# Fitting an antibody to a surface of tryptophan, isoleucine and arginine

The surface this antibody covered was made mostly of loops, where a tryptophan and several isoleucines lay among positively charged arginines, with a stretch of helix alongside. It belonged to a putative peptidoglycan binding domain-containing protein from Eubacteriales. All structures and binding effects here were computed, not measured.

Target sequence: MVCRRRILRIGNWGDDVAILQNTLASLDYYTGPIDGIFGPLTRQAVMRLQADNGLVPDGIVGPLTYNVIDQLVP

Starting antibody Fv: VH: QVQLVQSGAEVKKPGASVKVSCKAFGYTFTEYFIHWVRQAPGQGLEWVGWIYPDYGDTNYAQKFQGRVTMTRDTSISTAYMELSRLRSDDTAVYYCARGATPGTPFDIWGQGTMVTVSS VL: DIQMTQSPSSVSASVGDRVTIACRASESVSINLNWYQQRPGKAPQLLIYAASKLQSGVPSRFSGSGSGTDFTLTINSLQPEDFATYYCQQEYDDSYTFGGGTKLEIK

Modelled complex:
């Protein structure tokens, strides 16, 4: 059974946000703290990743953005 | 002193719109969410939506999609909620509340604005 | 939307009693659960955030526990000023759903 990942956006917090921040940092999109808080720097990093990969750069990590991230991370 | 001050009570007829203001004092307005929560007489709390004043991003509860618009004017540290096509069951006290970035607990609340919709 | 169900809807208790209020989420909200107190005629006030953390200025007789779907607010040694309605609220997803409230009446 595959657990669905929640949609993440500014204002969300938790361990999954910290994982996202680590992943964005490893992909050279994020330079802020790995604090598990989806703030403005996390939003900007998501938007840049989305733009680079042909997605709407809305700063919201939904299924399409998760798929891109999964493809970019080994 | 950190506070949120809301505009005064409103009486509206069905079909009209109302715009409630929420002025922030004592903190950096652009760094915190403003949430709107309503409470019909004798009823519980109902989340309406939020605005993030720095970018103007919004998120609305599904029930209010298409009828609510949240805006802000950062030059006067003020958030606004406009609800259109009013009906009698929109009668409620409307609160604004500040949500902190780490989690969004509503740590500071406005005093509330009574909106009465009657035919 | 994640639905939040509070129980009981009302409770009568005496000064000094221990009262527990339950909140259940329709799906996991991790620890992203807040508790608010609302006294009659007043705006709500934050009591507990992140399931168990006391907001500054809140008396230590209040405590919160739980994770996932089941959460509890406990008031030890109930005081007369605790007469109020209590709401849980999840902030895990973008619906920010409140529970229906629990009215606490002091005998």

Numbering is sequential along each chain, without an antibody scheme. At the start, the heavy chain covered target R9, I10, G11 and I37 and reached the helix around R43. The light chain gathered around target W13 and also met R6 and R9.

## Variant 1: Glutamines in CDR-H2

Binding under heavy-chain Y55->Q/N59->Q was predicted to be preserved. Heavy-chain Y55 had rested against target P40 and R43 and hydrogen-bonded to Q44, whereas glutamine bonded to R43. Heavy-chain Q59 replaced packing on target R9 with a hydrogen bond, while heavy-chain T58 lost its backbone bond to that arginine. Gains and losses may have cancelled, and the starting design was kept.

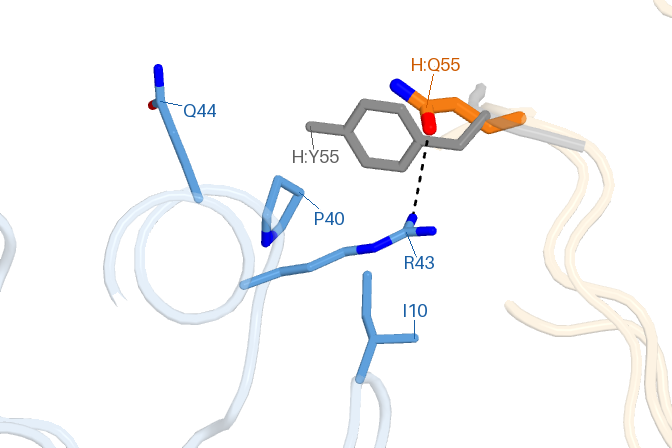
Heavy-chain Y55->Q near target P40, R43 and Q44, with the old side chain gray, the new one orange and target residues blue. In every panel, a dashed line is a polar contact in that particular model; the text counts only contacts that most of the models share.

## Variant 2: Across the light-chain loops

When light-chain I31->M/A50->G/E91->L was introduced, predicted binding weakened sharply. Light-chain I31 and A50 had lain against target W13, and light-chain E91 had hydrogen-bonded to it. The variant could not be placed reliably. Leucine's side chain cannot hydrogen-bond and glycine offers little to pack against, so the tryptophan's surroundings may have been disrupted.

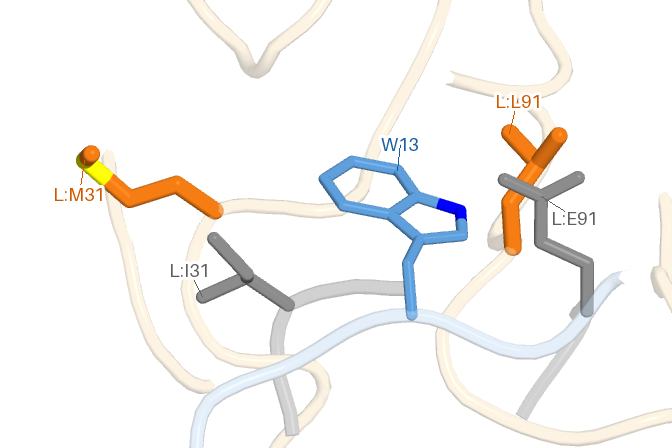
Light-chain E91->L/I31->M beside target W13.

## Variant 3: Polar residues in the heavy-chain loops

With heavy-chain F33->H/N59->D/P102->E, predicted binding went down. Histidine kept the phenylalanine's contact with target I10 but lost G11, and glutamate touched target I37 as proline had. Aspartate added a salt bridge to target R9, while the heavy-chain T58 backbone bond disappeared. The new charge pair apparently could not offset the other changes.

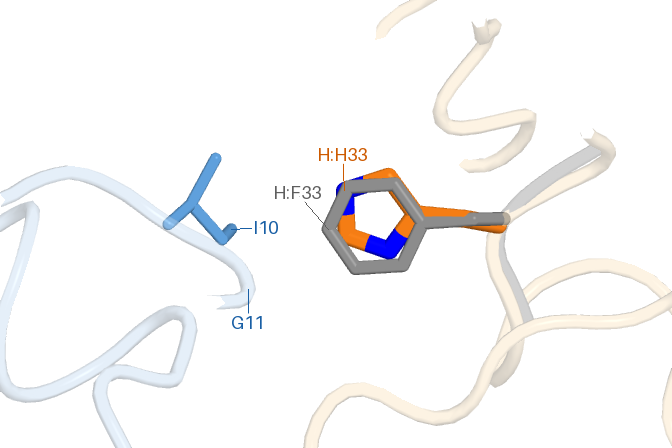
Heavy-chain F33->H beside target I10 and G11.

## Variant 4: One tyrosine out, another in

Binding under heavy-chain Y52->N/light-chain I31->Y was predicted to be impaired. The new light-chain tyrosine kept contact with target W13 and added packing and a hydrogen bond to D15. However, the small asparagine only grazed target I10, where the old ring had rested. Heavy-chain W50 also lost its packing on target R9, and heavy-chain Y55 and D57 let go of target R43, suggesting a wider loosening of CDR-H2.

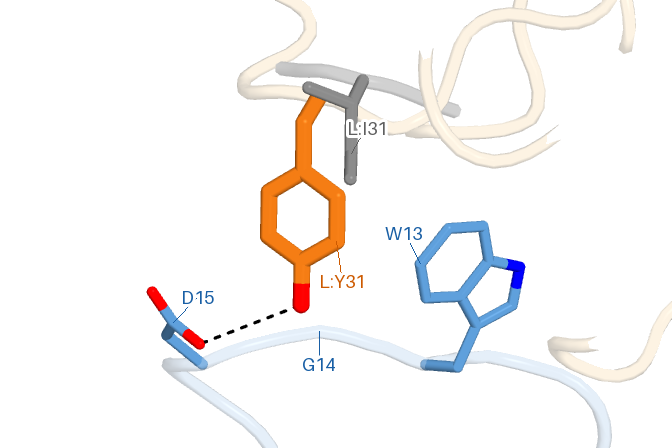
Light-chain I31->Y with target W13, G14 and D15.

## Variant 5: CDR-H1 and CDR-H3

Introducing heavy-chain F33->Y/T101->N/P102->Y greatly weakened modelled binding. Heavy-chain Y33 retained its packing and added a hydrogen bond to the target G11 backbone. Heavy-chain position 101 remained peripheral, and 102 stayed against target I37. Target R9 gained a salt bridge to light-chain D94 but lost its bond to heavy-chain T58. These contacts did not explain so large a drop.

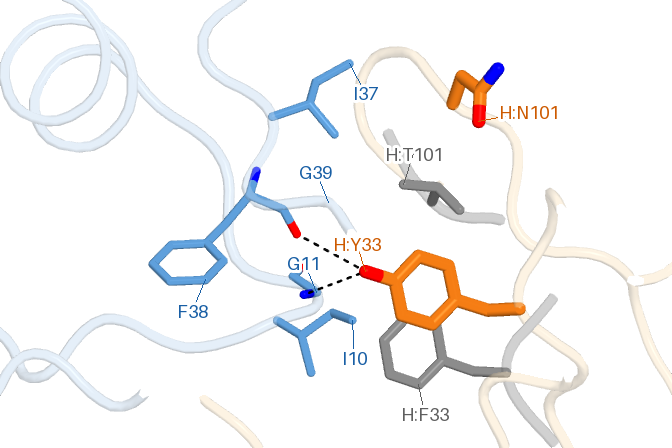
Heavy-chain F33->Y/T101->N near target I10, G11 and I37.

## Variant 6: Longer side chains on both chains

For heavy-chain D57->E/light-chain N32->R, predicted binding fell steeply. Heavy-chain D57 had formed a salt bridge with target R43, while light-chain N32 had touched target W13 and hydrogen-bonded to its backbone. No dependable arrangement emerged for the variant. A long, positive arginine may have been a poor substitute for that compact amide.

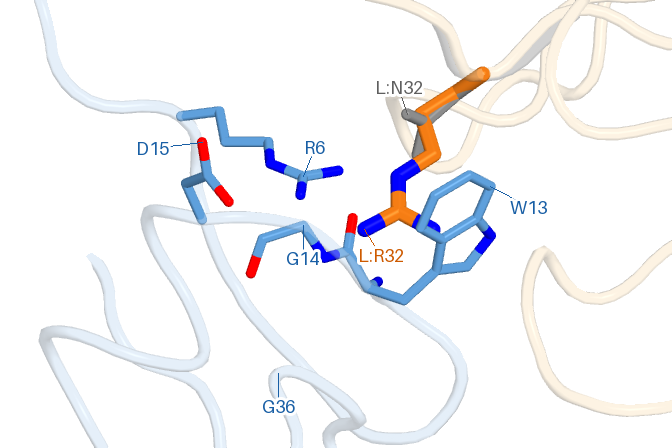
Light-chain N32->R, overlaid on the earlier design's pose, near target R6, W13 and D15.

## Variant 7: CDR-H2 and CDR-H3

Binding under heavy-chain D57->E/T104->N was predicted to improve. Aspartate had paired only with target R43, but glutamate, one carbon longer, formed salt bridges with both R9 and R43. Heavy-chain N104 brushed target G11, where threonine had made no lasting contact.

The extra reach was a plausible explanation, though neither mutation was tested alone. It also cast suspicion on the arginine in variant 6. This became the best design so far, and both mutations were carried forward.

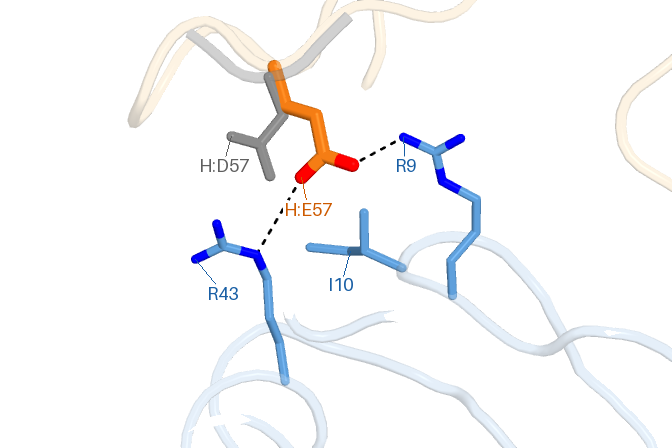
Heavy-chain D57->E with target R9, I10 and R43.

## Variant 8: Lysines and a histidine

When heavy-chain P102->K/light-chain I31->K/N32->H entered the best design so far, predicted binding became much weaker. The proline had contacted target I37, and both light-chain residues had contacted target W13. The variant's placement was too uncertain to describe, although extra positive charge may have been unwelcome near an arginine-rich surface.

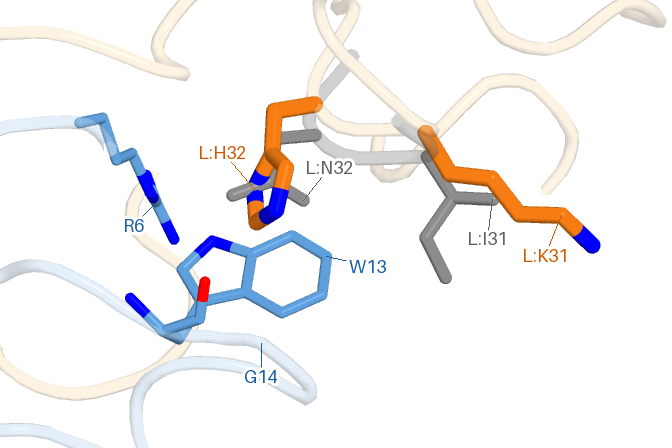
Light-chain N32->H/I31->K near target R6, W13 and G14.

## Variant 9: CDR-H3 and CDR-L3

With heavy-chain T101->L/G103->K/light-chain Y92->F, predicted binding went up. Heavy-chain G103 had only skimmed target W13, whereas lysine made a backbone hydrogen bond to it and lay against both W13 and I37. Lysine's long hydrocarbon stem can suit such nonpolar neighbours, which may explain the gain.

Heavy-chain L101, like the threonine before it, had no consistent partner, and light-chain F92 kept the packing and backbone bond to target R6. All three mutations were carried into the new best design so far.

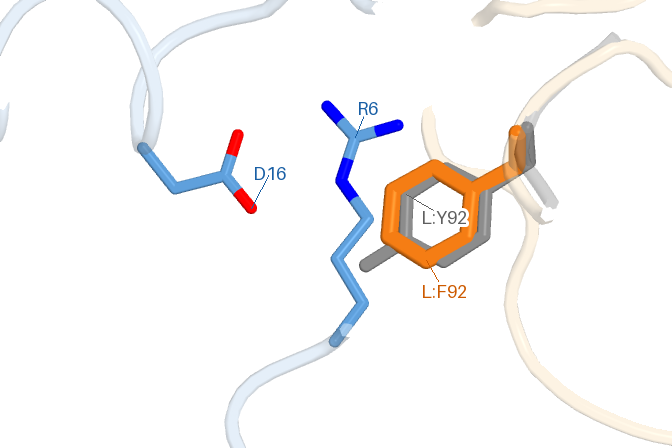
Light-chain Y92->F beside target R6 and D16.

## Variant 10: Ring side chains in CDR-L1 and CDR-L3

Binding under light-chain N32->H/F92->Y was predicted to be severely impaired. Tyrosine met target R6 just as phenylalanine had. Histidine kept the asparagine's contacts with target W13 and added a hydrogen bond, but light-chain E91 lost both its bond and its packing there. The larger ring may have displaced a useful partner of the tryptophan.

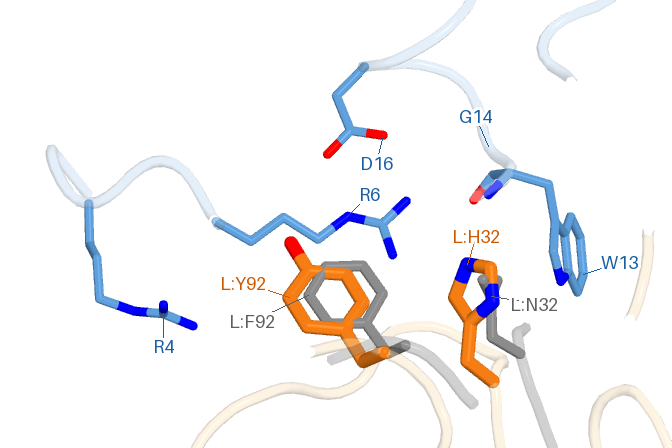
Light-chain N32->H/F92->Y with target R6, W13 and nearby residues.

## Variant 11: Neighbours in CDR-H3

When heavy-chain P102->K/K103->F was introduced, predicted binding was essentially unchanged. Heavy-chain K102 maintained contact with target I37. Heavy-chain F103 stayed against target W13 but gave up the backbone bond and the contact with I37. New contacts from heavy-chain L101 to target I10 and from light-chain D94 to target N12 may have compensated. Neither mutation was kept.

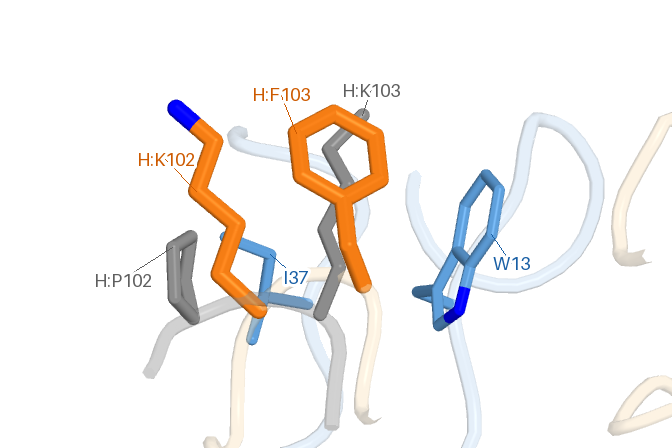
Heavy-chain P102->K/K103->F beside target W13 and I37.

## Variant 12: Aromatics in CDR-H3 and CDR-L3

For heavy-chain K103->F/light-chain F92->Y, predicted binding stayed about level. The new phenylalanine retained the packing and backbone bond to target W13, though it lost I37, and tyrosine preserved the contacts with target R6. The best design so far stood. Tolerance of this tyrosine pointed toward histidine as the problem in variant 10.

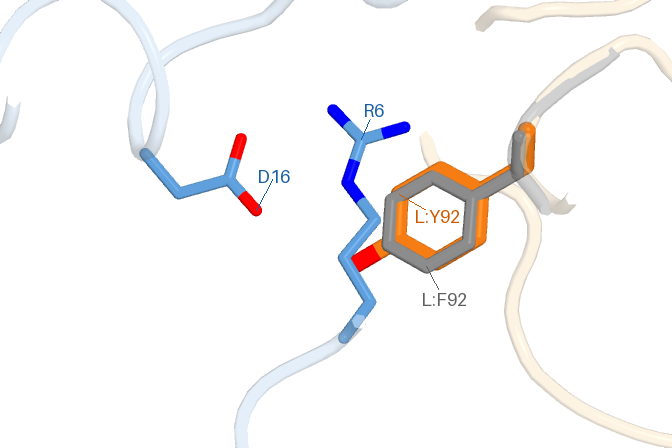
Light-chain F92->Y near target R6 and D16.

## Variant 13: Two neighbours of the target tryptophan

Binding under heavy-chain K103->F/light-chain N32->H was predicted to be far weaker. Phenylalanine again held target W13 without I37, and histidine again added a hydrogen bond to W13. Those contacts alone did not account for the loss. Since heavy-chain F103 had been tolerated in variants 11 and 12, histidine was the likelier cause.

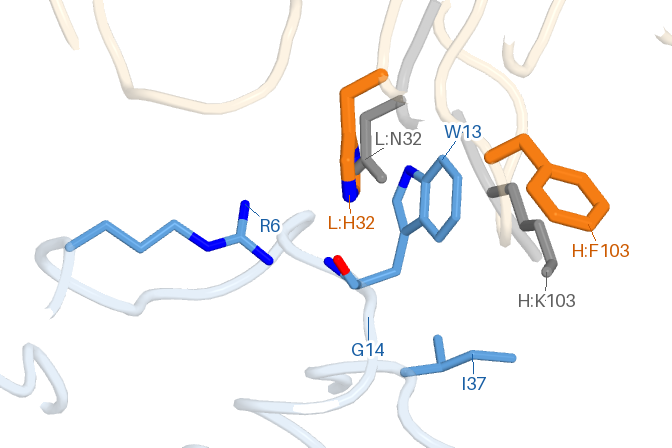
Heavy-chain K103->F/light-chain N32->H with target R6, W13 and I37.

## Variant 14: Acids to aromatics

Introducing heavy-chain E57->W/light-chain D94->F sharply reduced computed binding. Tryptophan spread over target I10, P40 and R43, but the glutamate's salt bridges to R9 and R43 were gone. Phenylalanine kept contact with target R9 and added I7, while several CDR-H2 contacts rearranged. Broader packing apparently could not replace negative charge beside these arginines.

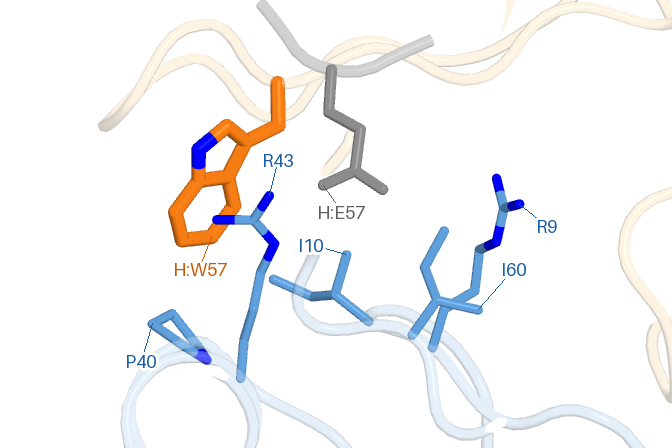
Heavy-chain E57->W among target R9, I10, P40 and R43.

## Variant 15: Changes in three loops

With heavy-chain P102->K/light-chain N32->H/F92->Y, predicted binding dropped a long way. Lysine still touched target I37, and tyrosine still held target R6. Histidine gained its hydrogen bond to target W13, but that tryptophan lost its backbone bond with heavy-chain K103 and its packing with light-chain A50 and E91. The added bond seemed to come at the expense of the surrounding fit.

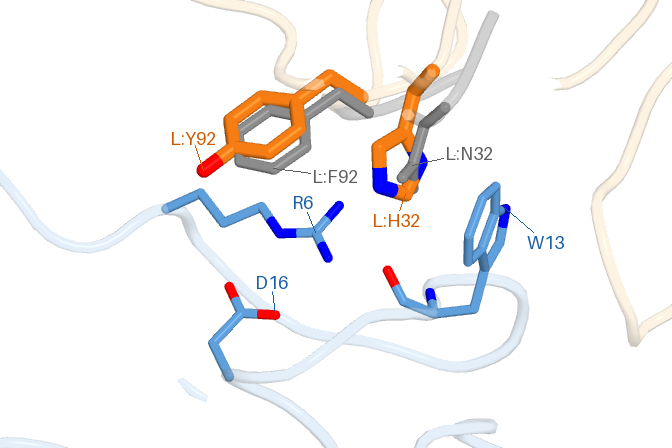
Light-chain N32->H/F92->Y beside target R6, W13 and D16.

## Variant 16: CDR-L2 and CDR-L3

Binding under light-chain A50->I/F92->Q was predicted to be greatly impaired. Alanine had sat against target W13, and phenylalanine against target R6. The variant had no trustworthy placement, so the cause remained open. Branched isoleucine may have crowded the tryptophan, or the arginine may have needed a flat ring to lie on.

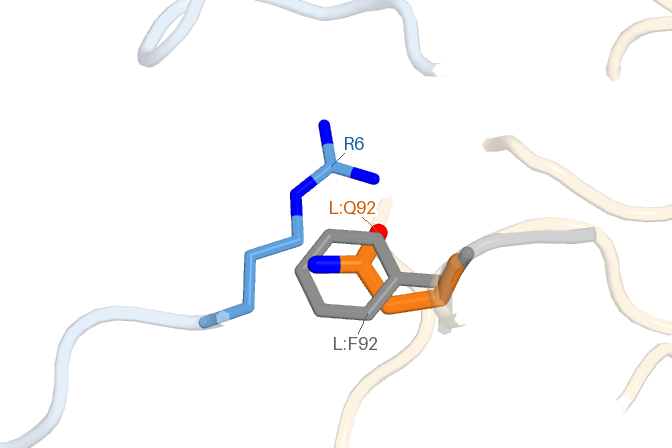
Light-chain F92->Q, overlaid on the earlier design's pose, beside target R6.

## Variant 17: CDR-H2 with CDR-L1 and CDR-L3

When heavy-chain Y55->I/light-chain N32->H/F92->Y was introduced, modelled binding weakened severely. In the best design so far, heavy-chain Y55 touched target I10 and R43 and hydrogen-bonded to the latter; isoleucine kept only the R43 packing. Light-chain Y92 preserved the contacts with target R6. Histidine again added a bond to target W13 while light-chain E91 lost its hold, echoing variant 10.

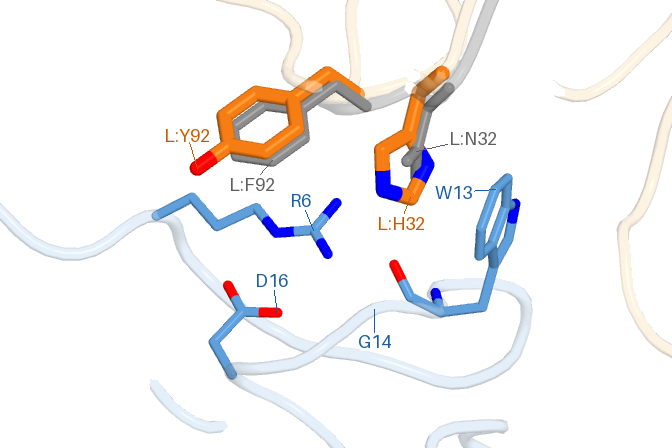
Light-chain N32->H/F92->Y near target R6, W13, G14 and D16.

## The best design

Variant 9 was the best overall, carrying heavy-chain D57->E/T101->L/G103->K/T104->N and light-chain Y92->F. Its predicted binding was far better than the starting design's, although the interface was modelled with only moderate confidence.

Final sequence: VH: QVQLVQSGAEVKKPGASVKVSCKAFGYTFTEYFIHWVRQAPGQGLEWVGWIYPDYGETNYAQKFQGRVTMTRDTSISTAYMELSRLRSDDTAVYYCARGALPKNPFDIWGQGTMVTVSS VL: DIQMTQSPSSVSASVGDRVTIACRASESVSINLNWYQQRPGKAPQLLIYAASKLQSGVPSRFSGSGSGTDFTLTINSLQPEDFATYYCQQEFDDSYTFGGGTKLEIK

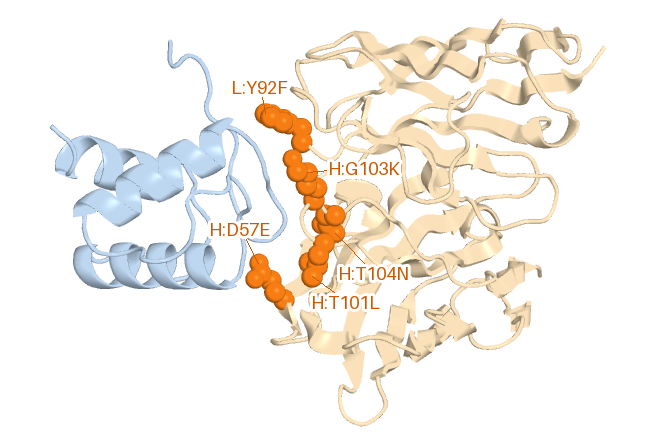
The final complex, with the target pale blue, the binder pale orange and side chains that differ from the start as orange spheres.

## What this target wants from a binder

Around target W13, the predictions favored a close fit from light-chain I31, a small A50, and hydrogen-bonding N32 and E91. At heavy-chain 103, lysine or phenylalanine could supply packing that glycine lacked.

At target R9 and R43, they favored negative charge with enough reach, supplied by heavy-chain E57, with light-chain D94 also beside R9. Target I10 was covered by aromatic heavy-chain F33, W50, Y52 and Y55, and target I37 by heavy-chain P102 and K103. Target R6 accepted either phenylalanine or tyrosine at light-chain 92.

Because mutations came in groups, lessons about single positions remained inferences. The clearest was to avoid enlarging light-chain N32, since every variant with histidine or arginine there was predicted to bind far worse. The predictions also discouraged trading the acids near the arginines for aromatics, or accepting a new hydrogen bond at the cost of established contacts around target W13.